# Designing an antibody Fv against Gp24

The target is structural cement protein Gp24 from Oceaniglobus: MAVQSTYAETMPVALNGMIANTEPNVLISREVQTAAIGFGKVVKQGTADKQVQAATAANDVVRGITVRDQSATGDEFAVADSALVMTKGVIWVTAFDTVVAGAPVYMRVAGGAGKFTDTTTDNLAIPGAIFETSGAADELVAIRLG

The starting Fv, with each chain numbered sequentially, is: VH: QVQLQESGPGLVAPSQSLSITCTVSGFSLSQYDVNWVRQPPGKGLEWLGMIAAKGDTFYNSALKSRLSISKDNSKSQVFLKMNSLHTDDTARYYCARDTVDGGFYWGQGTTVTVSS VL: DIVLTQSPASLSASVGETVTITCRASGNIDGYLAWYQQKQGKSPQLLVYYASDLVDGVPSRFSGSGSGTQYSLKINSLQPDDFGSYYCQHDFTTPFTFGGGTKLEIK

Backbone model:
């Protein structure tokens, strides 16, 4: 998997969970609790102050989105490892369906779970987040957190 | 309260086209995805495709050249069409809606037999 | 496409035994895996979602586990009502493929 691929007169290859630009951002470190968490995934508060878990339910309390870490084995953060979590900034994530720049951001809870949409019903709201780019289903799109 | 009901032709000749209608109640097609799944007699489940709330369609790679999914939100109906039927397309066909728990609300299914 | 390889394809066991069914994904699915039970002539019924979360009303003798590409469903102390077919499915990315199924039969 390429972290970045540079082509003459083309955009670099984006990957799920990559920081999308050089604007200032806020990253926090949190211990992965219970189960491994992939990149570009919404996390919720864990049972201890410095822990997080993958968000899976519409009423979970969002802590941020996991940032891709090139040093992590298996394209995920293992249980008990420190995960990088973005709380503010712009990050590449995978759209579930067609999304429009400027729309509020939700995470799918079921059927394409963990992917992002601007459809509200039974999905997990990402507070204050907006889509920075538009995109079609399964395309990478940028979202602005915080 | 959530209900999905499949309605299809029952018996269809090979090389013809299959049309199945899924009529839904208790939810809006503008807000929920609908999936299609089939199960040949005595065999496993096969995901066929999906139409998302916003109208995006997704298809099983092996079947996509023969499948078309569409819907009419105002009639609460989702349509599955499959061209160039083979006897191997004999199956029970289900429509299903996603649940908040990560699975599906299933219709009862409709059996389609492809035979001359 | 992500292929789910489910094993065993069939399994004979007695009431009271503990059995484990496995589901291996051809690529990482980040825990987005569900388990279904299907009785003869019925629609599939969801047992487990997100690898390990039980649906309300499912007996606690069922448990799911796994991450990445490796997942399992364990049934402790089999009851007569547990015999039937079991399927895994991922909902990580389309196509939302199913495993080949496991037929659990009375010995």
């Amino acid at each position: 998997m390429a972290v970045q691929s540079t082509y003459a007169e083309t955009m670099p290859v984006a990957l799920n969970g990559m920081i999308a630009n050089t604007e200032p951002n806020v990253l926090i470190s949190r211990e992965v609790q219970t189960a491994a968490i992939g990149f570009g995934k919404v996390v919720k508060q864990g049972t201890a102050d410095k822990q997080v878990q993958a968000a899976t339910a519409a009423n979970d309390v969002v802590r941020g989105i996991t940032v891709r870490d090139q040093s992590a084995t298996g394209d995920e953060f293992a249980v008990a490892d420190s995960a990088l979590v973005m709380t503010k900034g712009v990050i590449w994530v995978t759209a579930f369906d067609t999304v429009v720049a400027g729309a509020p951001v939700y995470m799918r809870v079921a059927g394409g779970a963990g992917k992002f949409t601007d459809t509200t019903t039974d999905n997990l709201a990402i507070p204050g987040a907006i889509f920075e780019t538009s995109g079609a289903a399964d395309e990478l799109v940028a979202i602005r957190l915080g | 309260q959530v209900q999905l009901q499949e309605s299809g032709p029952g018996l269809v000749a090979p090389s013809q086209s299959l049309s199945i209608t899924c009529t839904v109640s208790g939810f809006s097609l503008s807000q929920y995805d609908v999936n299609w799944v089939r199960q040949p007699p005595g065999k496993g489940l096969e995901w066929l495709g999906m139409i998302a709330a916003k109208g995006d369609t997704f298809y099983n790679s092996a079947l996509k050249s023969r499948l078309s999914i569409s819907k009419d939100n105002s009639k609460s109906q989702v349509f599955l069409k499959m061209n160039s039927l083979h006897t191997d397309d004999t199956a029970r066909y289900y429509c299903a809606r996603d649940t908040v728990d990560g699975g599906f609300y299933w219709g009862q299914g409709t059996t389609v037999t492809v035979s001359s | 496409d992500i292929v789910l390889t489910q094993s065993p394809a069939s399994l004979s066991a007695s009431v009271g035994e503990t059995v484990t069914i496995t589901c291996r994904a051809s690529g990482n699915i980040d825990g987005y895996l569900a388990w279904y039970q299907q009785k003869q002539g019925k629609s599939p019924q969801l047992l487990v979602y997100y690898a390990s979360d039980l649906v309300d009303g499912v007996p606690s003798r069922f448990s799911g586990s796994g991450s990445g590409t490796q997942y399992s469903l364990k049934i402790n102390s089999l009851q007569p009502d547990d015999f039937g077919s079991y399927y895994c499915q991922h909902d990580f990315t389309t196509p939302f493929t199913f495993g080949g199924g496991t037929k659990l039969e009375i010995k």

Every structure and binding effect described here is a computational prediction, not a measurement.

## The third loop of each chain

Do H:T99->Y and H:D101->Q give better affinity than the template, the best design so far? No, predicted affinity is about equal, so the template stays. (H: and L: mark the binder's heavy and light chains; unprefixed residues are the target's.) In CDR-H3, H:Y99 only grazes A110, as threonine does. H:D101 has no lasting contact, and glutamine merely brushes V109.

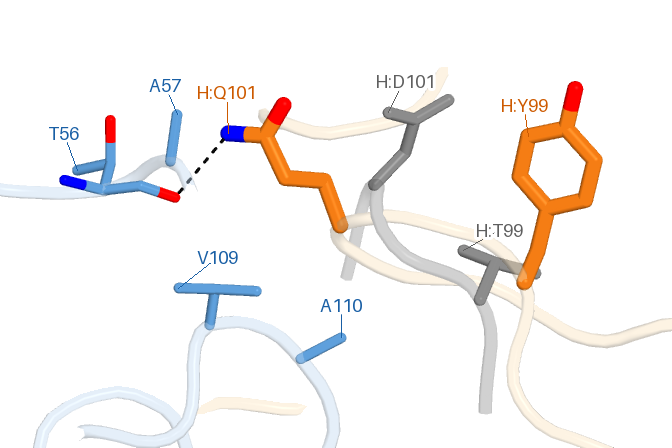
H:T99->Y and H:D101->Q near target T56, V109 and A110, with old side chains gray, new ones orange and target residues blue. Here and below, any dashes link polar atoms that lie close in one sampled model; the text follows the consensus of the predictions, so the two can differ.

What happens to binding if we introduce L:F92->L and L:T93->D? Predicted binding increases, and both edits enter the template. In CDR-L3, the hydrogen bond from L:T93 to K115 becomes a salt bridge, although the aspartate also sits near negative D138. Position L:92 trades its backbone hydrogen bond to K115 for bonds to the G112 and A113 backbone. Elsewhere, H:K54 gains packing on D97, while L:D30 loses its salt bridge to K41 and L:D91 loses some contact. The new charge pair plausibly helps, but neither edit is tested alone.

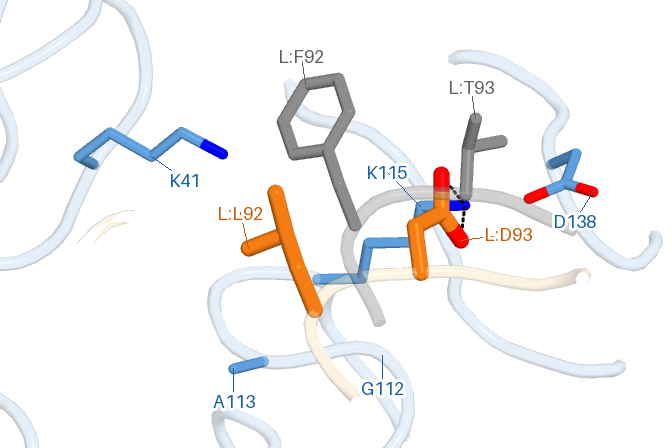
L:F92->L and L:T93->D with target G112, A113, K115 and D138.

Do L:D91->M and L:F96->N leave the target bound more firmly? No, less firmly in the prediction, so both are dropped. Methionine rests on A110 and shifts the backbone bonds of L:91 from G111 and G112 to G112 and A113. Asparagine hardly reaches G111, where L:F96 packs. Glycine leaves backbone exposed for a flat ring to cover, so losing the ring may be costly, though either edit could be responsible.

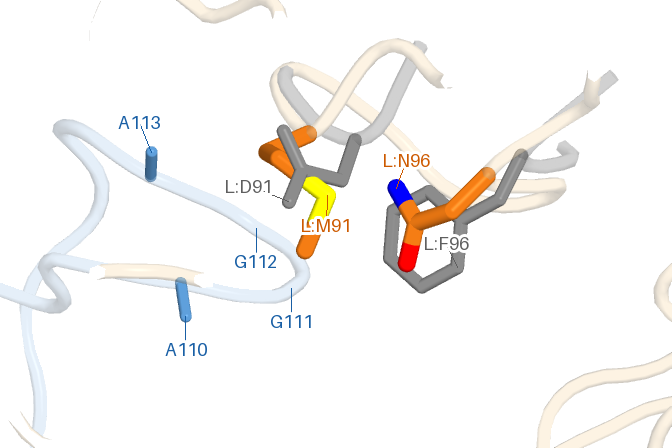
L:D91->M and L:F96->N beside target A110, G111, G112 and A113.

## CDR-H2 and the acidic patch

Would you expect H:K54->R to help the binder engage the target? No, it is predicted to hinder engagement, and lysine stays. Both residues form a salt bridge with D118 and a hydrogen bond to the T98 backbone, but only lysine packs on D97. Charge alone seems insufficient: arginine's broad tip may fit this spot less well.

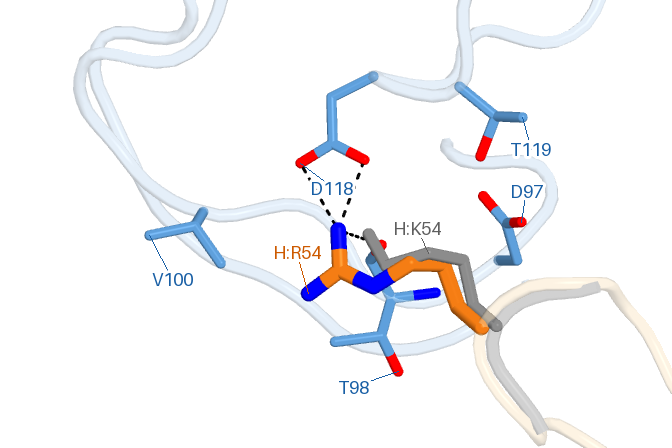
H:K54->R with target D97, T98 and D118.

## Around the rim

True or false: H:D101->Y strengthens binding. False; computed binding is essentially unchanged, and the edit is left out. Aspartate skims A110, and the much larger tyrosine only skims V109 and A110. Extra bulk apparently finds little to rest on.

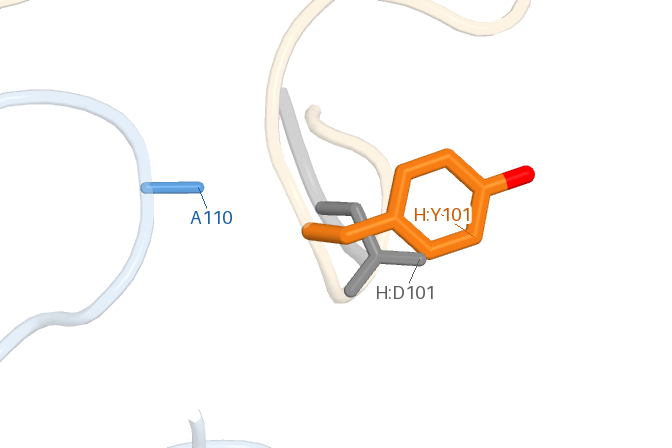
H:D101->Y near target A110.

Does the L:Y50->F variant lose affinity? No, predicted affinity is preserved, and the template stands. Either ring packs on T56 from CDR-L2, which suggests that the tyrosine hydroxyl adds little.

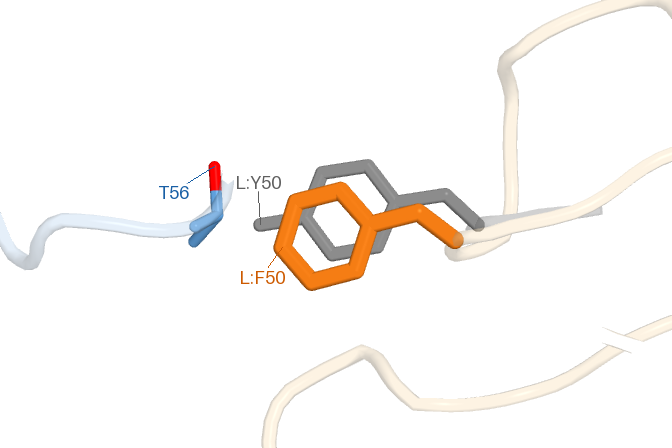
L:Y50->F beside target T56.

## The heavy chain at T121 and D122

Does H:Y32->F give better affinity than the template? No, modelled affinity is about equal, so tyrosine remains. In CDR-H1, it packs on T121 and hydrogen-bonds to D122. Phenylalanine cannot make that bond but packs on both residues, perhaps an even trade.

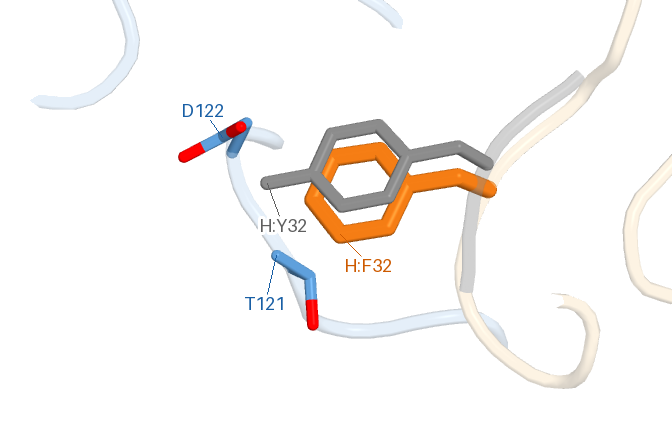
H:Y32->F with target T121 and D122.

What happens to binding with H:Y32->H and H:V100->E together? Predicted binding increases, and the pair joins the template. Histidine gives up tyrosine's packing and hydrogen bond, only lightly touching T121 and D122. Glutamate packs on D122 as valine does, but brings like charges together. These local contacts do not explain the gain. Farther away, H:D56 adds packing on T98 and a hydrogen bond to the A137 backbone, so a shift in the overall fit may contribute.

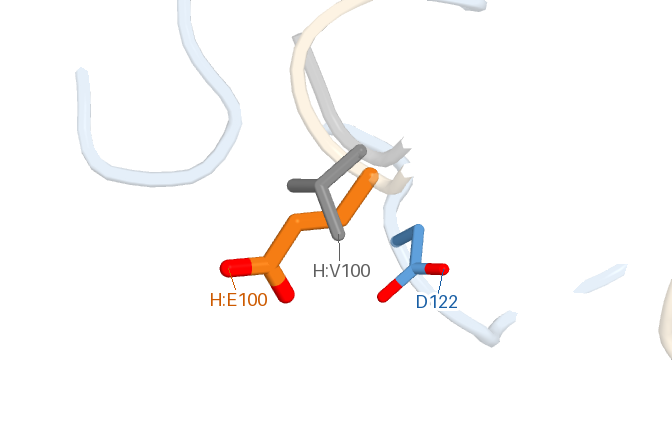
H:V100->E beside target D122.

## CDR-H3 and CDR-H2 revisited

On this updated template, does H:D101->Y leave the target bound more firmly? No, just as firmly by prediction, and aspartate stays. Both side chains merely graze A110, again suggesting a position outside the working interface.

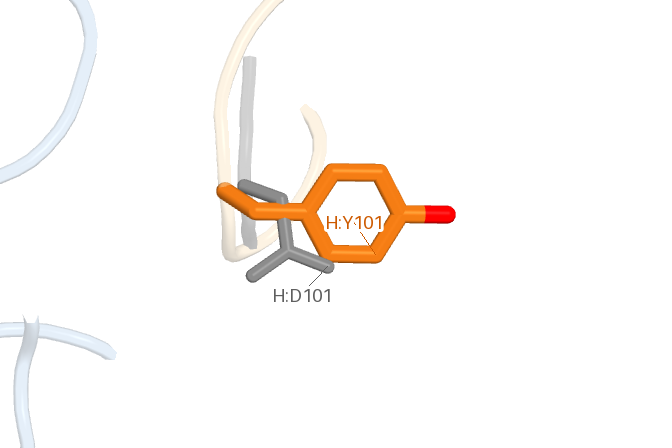
H:D101->Y, with no target residue close enough to be drawn.

Would you expect H:D56->T and H:F58->M to help engagement? No, they are predicted to hinder it greatly, and both are discarded. Despite lying near negative D97, H:D56 packs on D97, T98 and A137, and hydrogen-bonds to the T98 side chain and the backbones of T98 and A137. Threonine keeps only faint contact. H:F58 packs on A137, whereas methionine lies against F96. CDR-L3 also loses backbone bonds to G111, G112 and A113. Losing the aspartate's network is a likely cause, but the paired edits share the result.

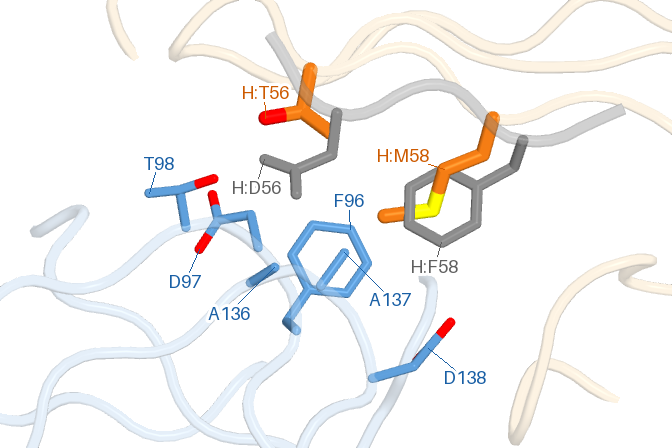
H:D56->T and H:F58->M with target F96, D97, T98 and A137.

## The first loop of each chain

True or false: L:Y32->N strengthens binding. True, predicted binding improves, and the template takes the edit. Tyrosine in CDR-L1 packs on A113, which asparagine scarcely reaches. Nearby, L:D91 now packs on G111, hydrogen-bonds to its backbone and makes a backbone-to-backbone bond with G112. The backbone-to-backbone bonds from L:D91 to G111 and L:L92 to A113 disappear. The smaller residue may let CDR-L3 settle more favorably against the glycines.

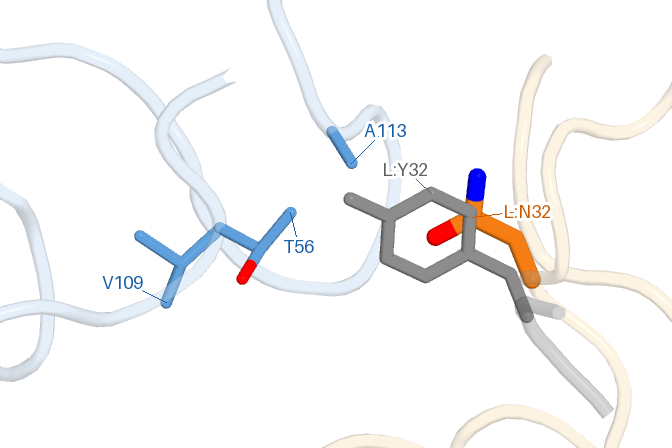
L:Y32->N with target T56, V109 and A113.

Does the H:Q31->D variant lose affinity? No, computed affinity is preserved, and glutamine remains. The shorter aspartate still packs on T121 but lacks glutamine's hydrogen bond to it, so that bond seems to matter little.

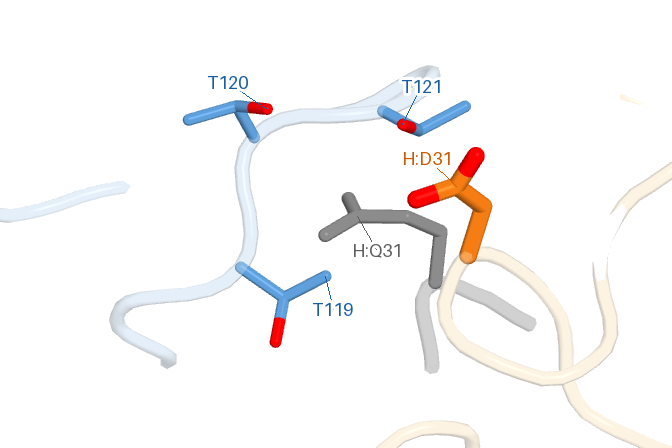
H:Q31->D near target T119, T120 and T121.

## Facing R108 and T56

Does H:D98->N give better affinity than the template? Yes, predicted affinity is better, and the edit is carried forward. H:D98 forms a salt bridge with R108 in the starting design, but in this template it hardly touches the arginine. Asparagine lightly touches R108 and G111, and H:H32 gains a hydrogen bond to D122. Removing a charge that has lost its partner may lower the cost of shedding water at the interface.

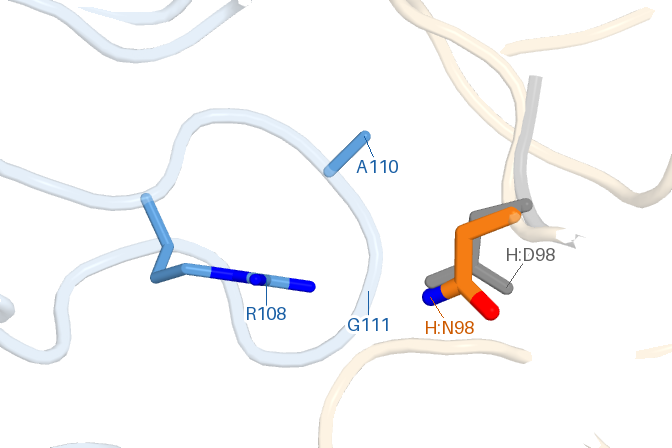
H:D98->N with target R108, A110 and G111.

What happens to binding with L:Y50->D? Predicted binding stays put, and so does the template. Tyrosine packs on T56, while aspartate makes no lasting contact. Together with the phenylalanine result, this suggests that even the ring is dispensable.

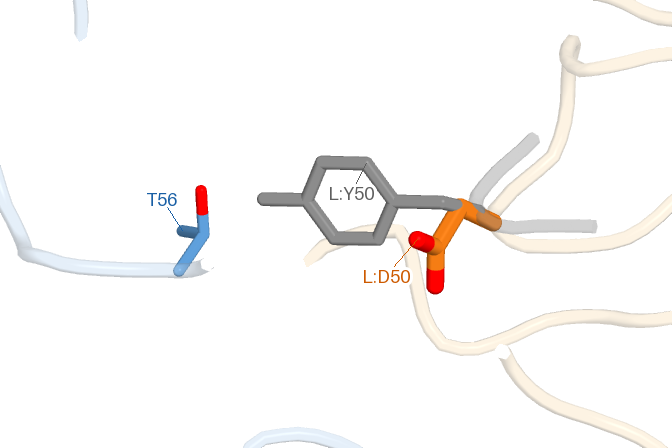
L:Y50->D near target T56.

## What Gp24 wants from a binder

The best design carries H:Y32->H, H:D98->N, H:V100->E, L:Y32->N, L:F92->L and L:T93->D. It has a confidently modelled interface and is predicted to bind far better than the starting Fv.

Its sequence is: VH: QVQLQESGPGLVAPSQSLSITCTVSGFSLSQHDVNWVRQPPGKGLEWLGMIAAKGDTFYNSALKSRLSISKDNSKSQVFLKMNSLHTDDTARYYCARNTEDGGFYWGQGTTVTVSS VL: DIVLTQSPASLSASVGETVTITCRASGNIDGNLAWYQQKQGKSPQLLVYYASDLVDGVPSRFSGSGSGTQYSLKINSLQPDDFGSYYCQHDLDTPFTFGGGTKLEIK

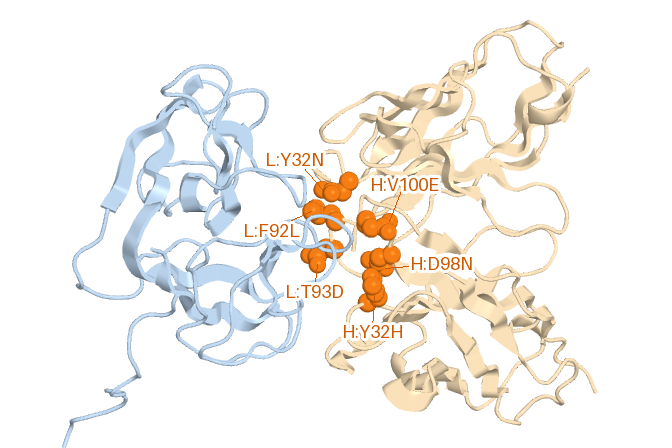
The whole final complex, with the target pale blue, the binder pale orange and side chains that differ from the start as orange spheres.

The predictions favor keeping CDR-H2 intact: lysine at H:54 for D97 and D118, aspartate at H:56 for hydrogen bonds to T98 and A137, and phenylalanine at H:58 against A137. H:D33 pairs with R108 and joins H:M50 in packing on F96, though neither is tested by an edit.

On the light chain, they favor aspartate at L:91 and an aromatic ring at L:96 against G111, with a small polar residue at L:32. Leucine at L:92 and aspartate at L:93, facing G112 and K115, are supported as a pair. So are H:H32 and H:E100 near D122, while H:98 does better as a neutral amide.

The predictions disfavor arginine at H:54 and the paired replacements tried at H:56 with H:58 and at L:91 with L:96. The edits tried at H:31, H:99, H:101 and L:50 offer little. Nearby like charges need not be avoided on sight, since the best design keeps them beside D97, D122 and D138.